# Side-chain chemistry at a minibinder interface with a STAS domain

A binder to this site on a STAS domain-containing protein from Synechococcaceae had to cover a nonpolar patch, shared between a helix and a strand, while accommodating exposed backbone groups and charged residues of both signs around it. The structures and outcomes described here were predicted by a model, not measured, and real binding may differ.

Target sequence: MGRNDADASKKDGGSMRESHNSGISITKVQGILLVTMQPDLDSDQFRDLTTLLGEKVAKDRPKAVVLDFSTVQLLSHSEYERIYSMLLSLHLLGPQVAISNLCREVVLYLAESEAIHPEIRFFLGIEDAMQHFSAEGASSHGR

Starting 64-residue binder: MSQYEEGRALFRKYKREFRRERGGPISNREVLRLIAERLKDGDKYELQRALFAYFNGDVEDDDD

Folding the sequences together gives this model.
């Protein structure tokens, strides 16, 4: 339910709205919560997004949350760590968690850092993630 | 073919190729580094699928 959205608009005059004026899109498709990320989120915006997604996960009980980075050309290591932490928090609520459309430069960073993220799945694109999570018996390969 | 199945197959393909070029055993970690080097210039779709198989823990452990 949009309880937080309504309350946030009333109580804190678009704190979330001003922080996310870049237009993060959150859509549920076939039981999957698809989040279109935007570049240049600061730490306050990540925290607000984490809270919002946590509430949507608790209410809607999606089988997966997918963060799509098709619009994000660059991420720092610290930005990636914030994303990782957010996804871990969401994963604890039950859904599988994934990233799609990570730009080549970030993929190369991950390969060099030997980043191992056992709780998070990586997909080339949204179509791959949707195929994976929408297949019969969602999480058919669950590993 | 799913990303899981394709990624595993591509990673095995690159591991065999790099092992052959090296003339001896090669670790998954080194295969990853070589795939990443090729990704800078090359056929990034297949290379990224192979990388993601490694990132996702979908590939077999080193036991060559």
């Amino acid at each position: 339910m949009g309880r937080n959205d309504a309350d946030a608009s009333k109580k804190d005059g678009g704190s979330m709205r001003e922080s996310h004026n870049s237009g993060i899109s959150i859509t549920k498709v076939q039981g999957i919560l698809l989040v279109t990320m935007q570049p240049d989120l600061d730490s306050d915006q990540f925290r607000d997004l984490t809270t919002l997604l946590g509430e949507k996960v608790a209410k809607d009980r999606p089988k997966a949350v997918v963060l799509d980075f098709s619009t994000v050309q660059l991420l720092s290591h610290s930005e990636y760590e914030r994303i990782y932490s957010m996804l871990l928090s969401l994963h604890l609520l039950g859904p599988q968690v994934a990233i799609s459309n990570l730009c080549r430069e970030v993929v190369l960073y991950l390969a060099e850092s030997e980043a191992i993220h056992p709780e998070i799945r990586f997909f080339l694109g949204i179509e791959d993630a949707m195929q994976h999570f929408s297949a019969e018996g969602a999480s058919s390969h669950g590993r | 073919m799913s990303q899981y199945e394709e990624g595993r197959a591509l990673f095995r393909k690159y591991k065999r190729e790099f092992r052959r070029e090296r003339g001896g055993p090669i670790s998954n970690r080194e295969v990853l580094r070589l795939i990443a080097e090729r990704l800078k210039d090359g056929d990034k779709y297949e290379l990224q699928r192979a990388l993601f198989a490694y990132f996702n823990g979908d590939v077999e452990d080193d036991d060559d």

Binder helix 3 lay across target V107, L110, A111 and F122 to L124. Helix 2 met the target helix between R104 and A111, and helix 1 reached the strand. Each trial mutated the incumbent, the best design so far, and was compared with it.

## Helices 2 and 3 across the nonpolar patch

Trial 1 introduced F52L into helix 3, where the phenylalanine had rested on target V107, F122, F123 and L124. Per the model, the mutation probably left recognition intact, and it was not kept. Leucine lost only V107, which binder L51 now covered, so a smaller hydrophobe appeared sufficient.

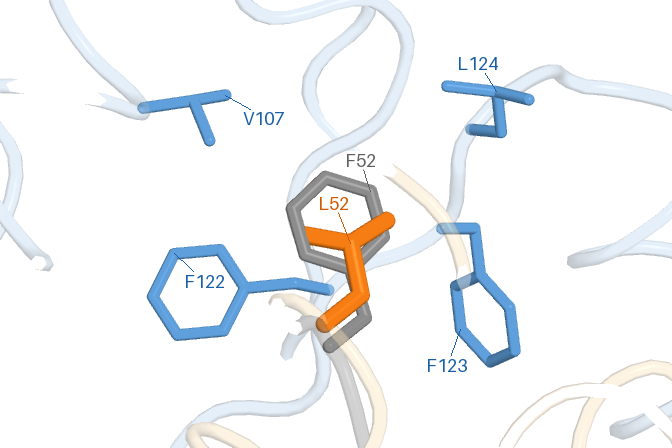
F52L beside target V107, F122, F123 and L124, with the old side chain gray, the new one orange and target residues blue. The close-ups each come from a single predicted structure, whose polar contacts are dashed; only those that persist from model to model count as bonds in the text.

In trial 2, R29E reversed the charge of a helix 2 residue that had formed a salt bridge with target E114. The prediction indicated little change in affinity, and the incumbent stayed. Since like charges now sat together without evident penalty, the bridge had probably contributed little.

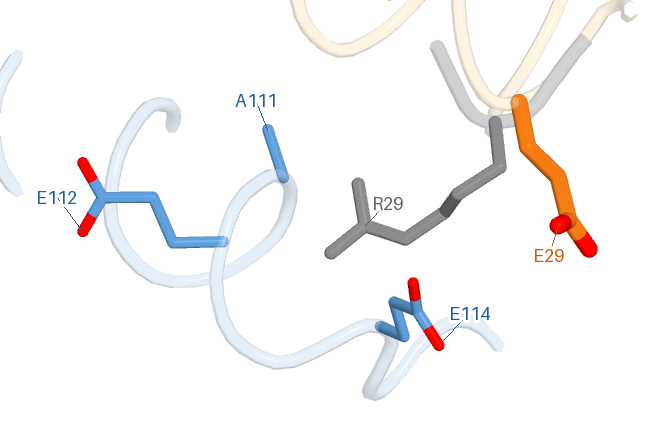
R29E with target A111, E112 and E114.

Trial 3 made Q48A, shortening a helix 3 side chain that had leaned on target L124. Once it was introduced, the modelled interaction weakened, and the variant was discarded. Alanine only grazed target V107 and L124, and binder Y45 also lost its packing on L124. Despite new contacts nearby, this surface was probably left poorly covered.

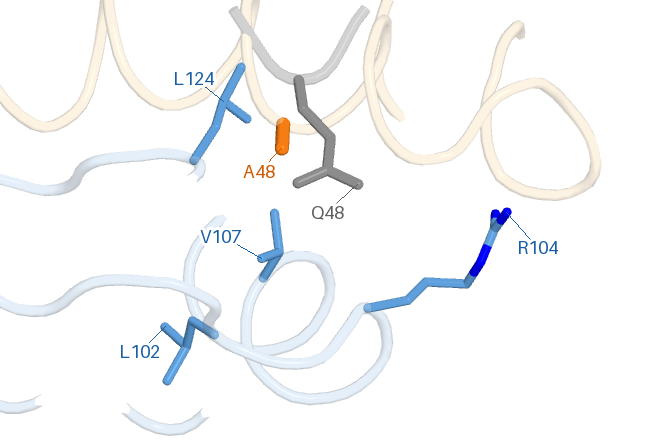
Q48A with target L102, R104, V107 and L124.

Trial 4 tested L32M in helix 2, where leucine had touched target A111. The variant's affinity was estimated to be higher than the incumbent's, and it took over. Methionine touched the same residue, so the contacts did not explain the gain, although a flexible chain may have fitted the small alanine better.

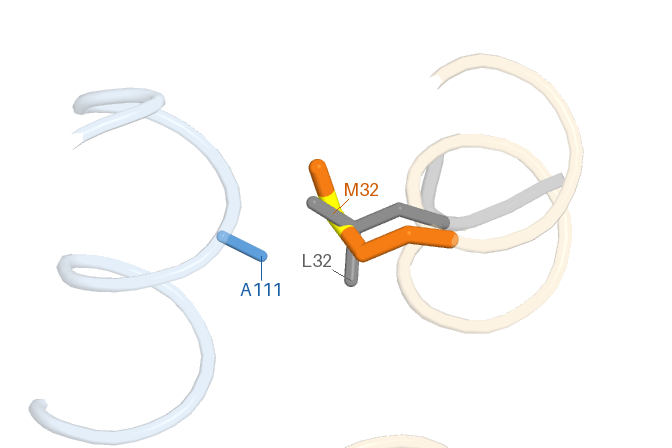
L32M opposite target A111.

Trial 5 combined Y45R and Q48M in helix 3. The tyrosine had by then only brushed target L124, while the glutamine packed against it. According to the model, the pair probably enhanced recognition, and both were carried forward. R45 settled on L124 and M48 spanned target V107 and L124, although binder Y54 left target I116. A long nonpolar chain plausibly suited these aliphatic partners, but neither mutation could be credited alone.

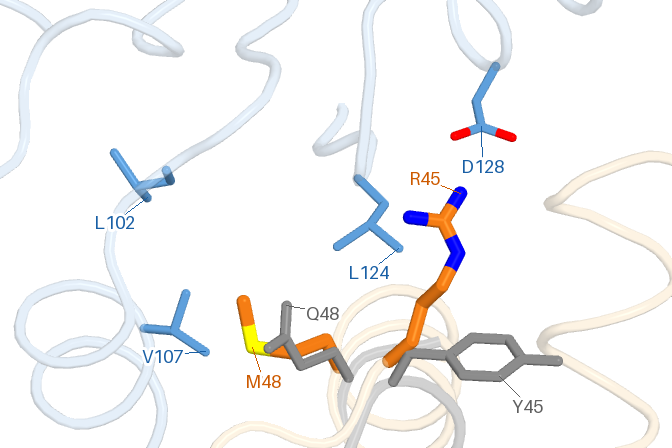
Q48M and Y45R with target L102, V107, L124 and D128.

Trial 6 paired A36V, in helix 2, with M48S. The alanine had scarcely reached target L108 and A111, whereas the methionine covered V107 and L124. The model flagged a possible loss of affinity, and neither was retained. V36 gained L108, but binder L39 lost its packing on target R104 and L108, and S48 hardly met L124. Together with Q48A, this suggested that position 48 needed length.

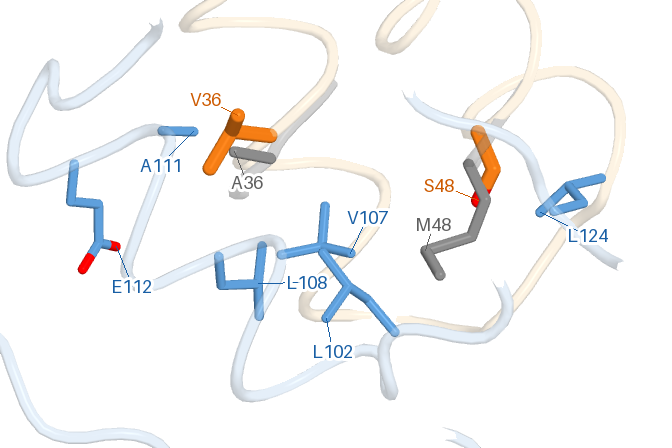
M48S and A36V with target L102, V107, L108, A111, E112 and L124.

## The charged rim and the strand

Trial 7 made D58E, lengthening a loop residue that had been paired with target R121. With glutamate in place, the predicted interaction weakened, so aspartate stayed. The salt bridge survived and binder Y4 reached the strand, while binder R49 lost its bridge to target D128. The extra methylene may have shifted the binder, but the contacts offered no clear cause.

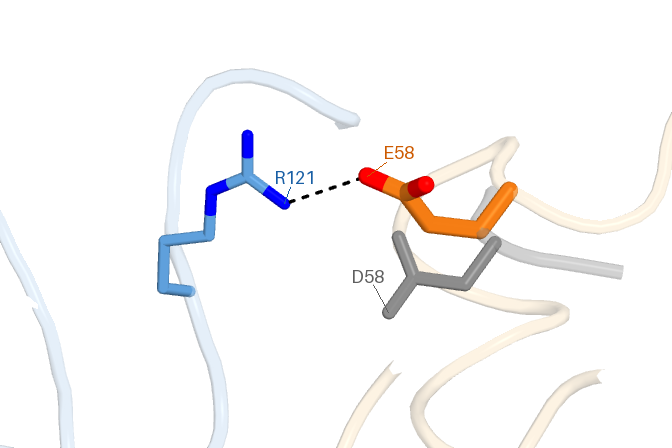
D58E beside target R121.

Trial 8 introduced R49L and D62L. R49, in helix 3, had packed on target L124 and bridged to D128, while D62, in the tail, had no lasting target contact. Affinity was estimated to exceed the incumbent's, and the variant replaced it. L49 kept L124 without the bridge, and L62 remained free. Elsewhere, binder G42, K44 and L47 engaged target R104 and L108 as L39's side chain withdrew. A hydrophobe beside L124 may have been worth more than the ion pair.

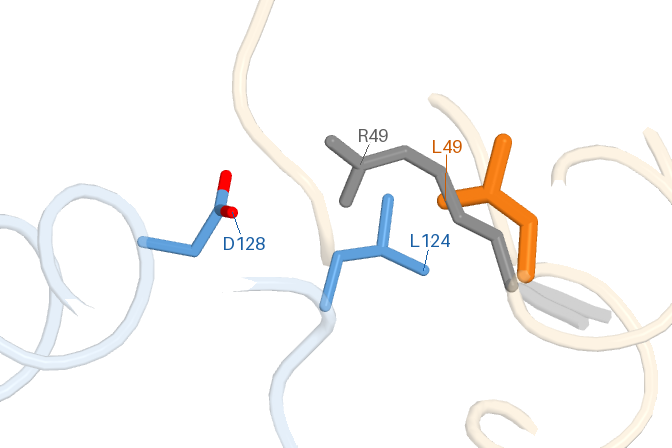
R49L with target L124 and D128.

Trial 9 applied L49R, replacing the leucine on target L124 while leaving L62. Per the model, this probably impaired recognition, and leucine was kept. The bridge to target D128 returned, and the contacts around R104 reverted. This isolated position 49 as a source of the preceding gain, perhaps because an exposed salt bridge barely repays the cost of shedding water.

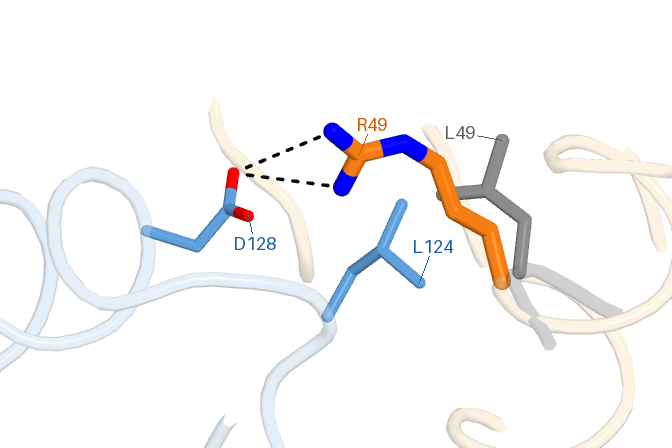
L49R with target L124 and D128.

Trial 10 combined Q3M with R29V. Q3, in helix 1, had hydrogen-bonded to the backbone of target F122 and L124 and touched F123 and D128; R29 had bridged to E114. A possible affinity loss was predicted, and the pair was dropped. Both replacements kept the packing but lost the polar interactions. As position 29 had tolerated charge reversal, the missing bonds to the strand were the likelier cause.

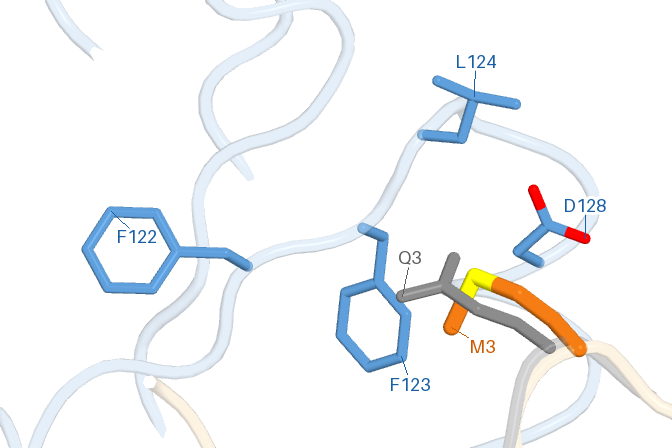
Q3M with target F122, F123, L124 and D128.

## Helix 2 and its adjoining loop

Trial 11 tested R29Y, at the partner of target E114, with D43L, at a loop residue barely within reach of target R104. The modelled interaction persisted essentially unaltered, and the incumbent stood. Y29 hydrogen-bonded to E114 and L43 packed on R104, but binder K40 and G42 lost their backbone bonds to that arginine. Gains and losses may have cancelled.

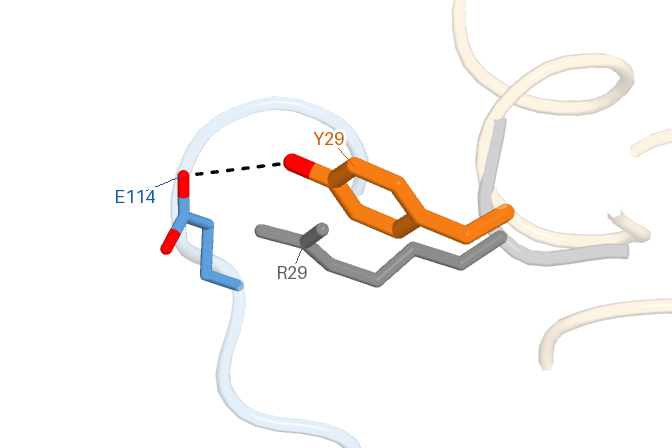
R29Y beside target E114.

Trial 12 made A36I and G42S. The alanine had grazed target L108 and A111, and the glycine backbone had bonded to target R104. Estimated affinity was close to the incumbent's, so neither was adopted. I36 reached target A111 and E112, and binder K40 bridged to E112, but M32 lost A111 and S42 lost the backbone bond. The added bulk apparently just redistributed contacts.

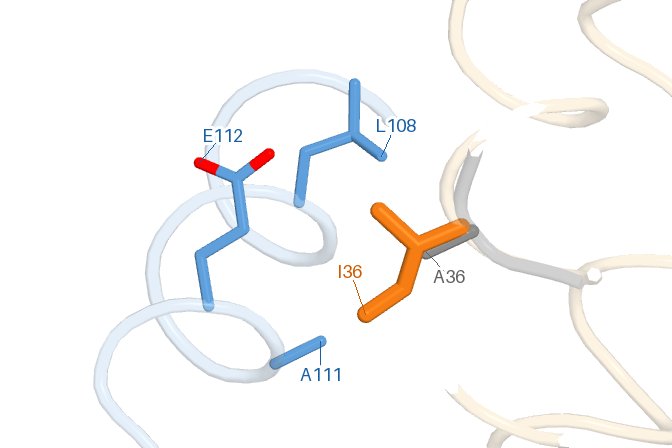
A36I with target L108, A111 and E112.

## Helix 3 and the neighboring surface

Trial 13 introduced M48V and F55L into helix 3. M48 had covered target R104, V107 and L124, and F55 had sat among V107, L110, A111 and F122. By the model's account, recognition was probably severely impaired, and the variant was rejected. V48 retained only L124, and L55 only L110 and F122. Both had withdrawn from V107, plausibly leaving the center underfilled, though their shares of the loss were unresolved.

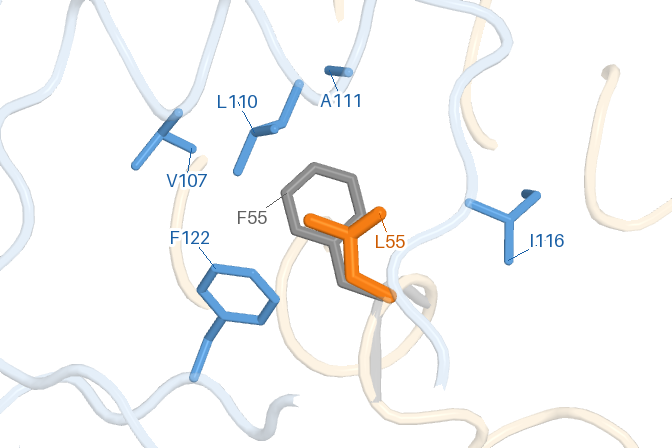
F55L with target V107, L110, A111, I116 and F122.

Trial 14 made E37K at a helix 2 position without steady target contact. The prediction suggested no appreciable effect on affinity, and glutamate stayed. Lysine likewise found no partner, which probably explained the indifference, although contacts around target R104 and L108 rearranged.

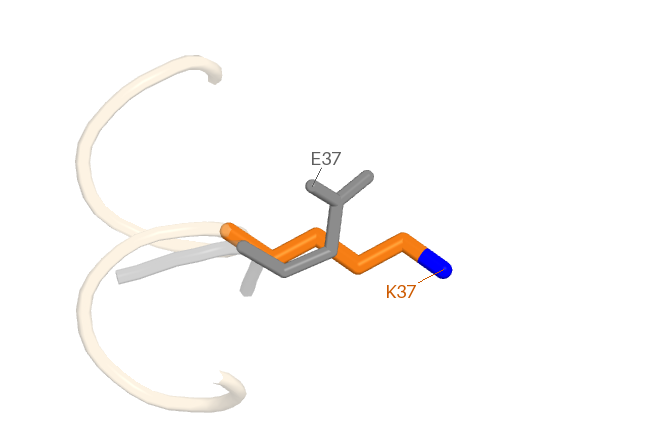
E37K, with no target residue close enough to be drawn.

Trial 15 paired F55Y with N56Q. F55 had occupied the pocket between target V107, L110, A111 and F122, while N56 touched R121 and bonded to the F122 backbone. Once both were introduced, the computed interaction weakened sharply, and they were discarded. Q56 kept the backbone bond, and the Y55 hydroxyl bonded to the backbone of V107 and A111. Burying a polar group there may have cost more than those bonds returned, but the longer glutamine could also have been responsible.

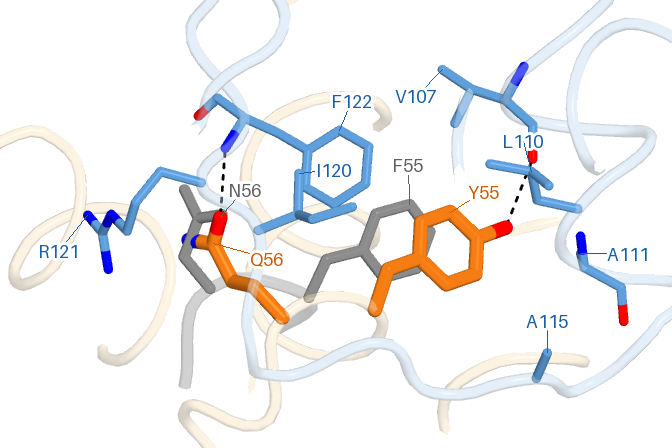
F55Y and N56Q with target V107, L110, A111, A115, I120, R121 and F122.

Trial 16 tested D41Q at a loop position that had only skimmed target R104. The variant's affinity was estimated to be near the incumbent's, and it was not retained. Glutamine remained equally marginal, suggesting that the negative charge had mattered little.

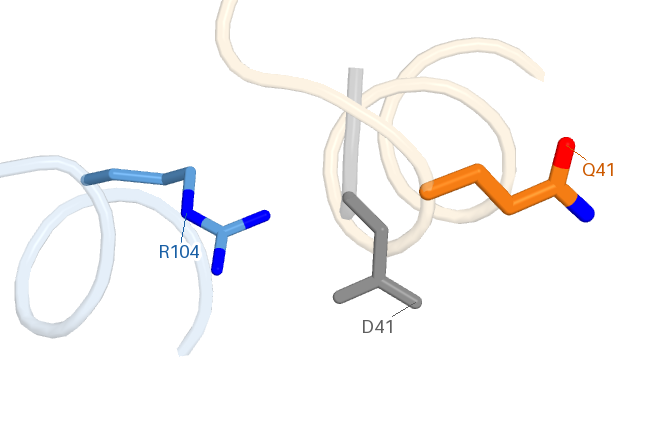
D41Q near target R104.

Trial 17 combined L51I, at a helix 3 residue resting on target V107, with F55W in the adjacent pocket. Per the model, recognition probably remained intact, and the incumbent was unchanged. Both residues kept their predecessors' partners. The pocket thus seemed to accept a larger aromatic ring, at least alongside I51, making size alone an unlikely explanation for the tyrosine result.

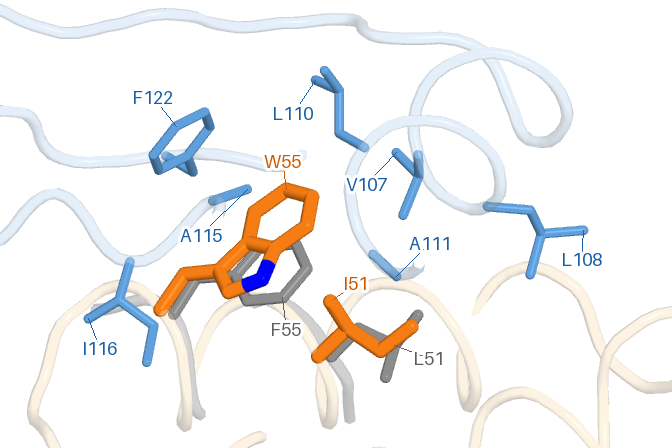
F55W and L51I with target V107, L108, L110, A111, A115, I116 and F122.

Trial 18 introduced L51F and F52K. L51 had touched target V107, and F52 had covered V107 and F122 to L124. The model signalled a possible affinity loss, and the pair was set aside. F51 extended to target L110 and F122, but K52 lost V107, and binder Q3 lost its bonds to the strand. Because leucine had been tolerated at 52, a charge on this nonpolar surface was a plausible cause, as was crowding by F51.

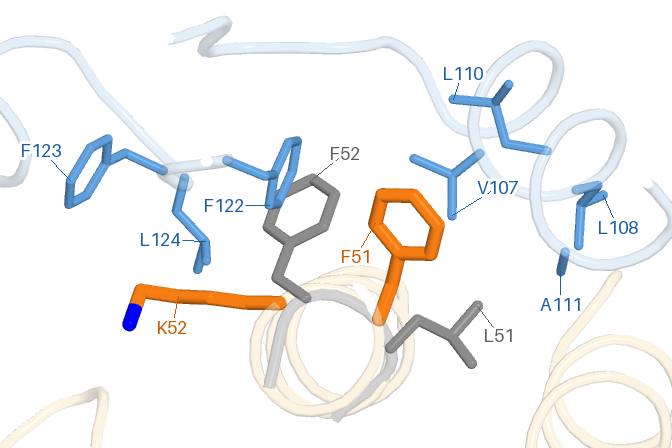
F52K and L51F with target V107, L108, L110, A111, F122, F123 and L124.

## What the target asked of a binder

The best design came from trial 8 and carried L32M, Y45R, Q48M, R49L and D62L. It was predicted to bind far better than the starting design, with a confidently modelled interface.

Final sequence: MSQYEEGRALFRKYKREFRRERGGPISNREVMRLIAERLKDGDKRELMLALFAYFNGDVEDLDD

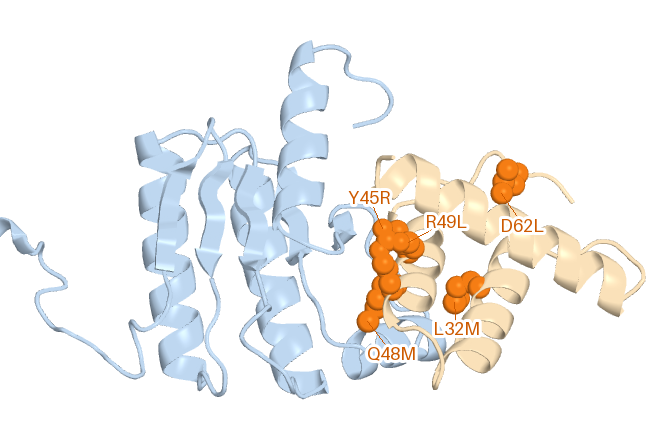
The final complex, with the target pale blue, the binder pale orange and side chains that differ from the start as orange spheres.

The predictions favored continuous nonpolar cover of target V107, L110, A111, F122 and L124, supplied mainly by binder helix 3. The preferred side chains were a long one at 48 (methionine, alongside R45), leucine at 49, phenylalanine or leucine at 52, and phenylalanine or tryptophan at 55. In helix 2, methionine was favored at 32, against target A111.

The favored polar contacts were those of binder Q3 and N56 with the strand backbone, although neither was tested alone, and that of aspartate, rather than glutamate, at 58 with target R121. Positions 29, 37 and 41 appeared permissive, and salt bridges to target E114 and D128 dispensable. The predictions argued against short residues at 48 and arginine at 49 and, less certainly because these came in pairs, against methionine at 3, lysine at 52, and leucine or tyrosine at 55.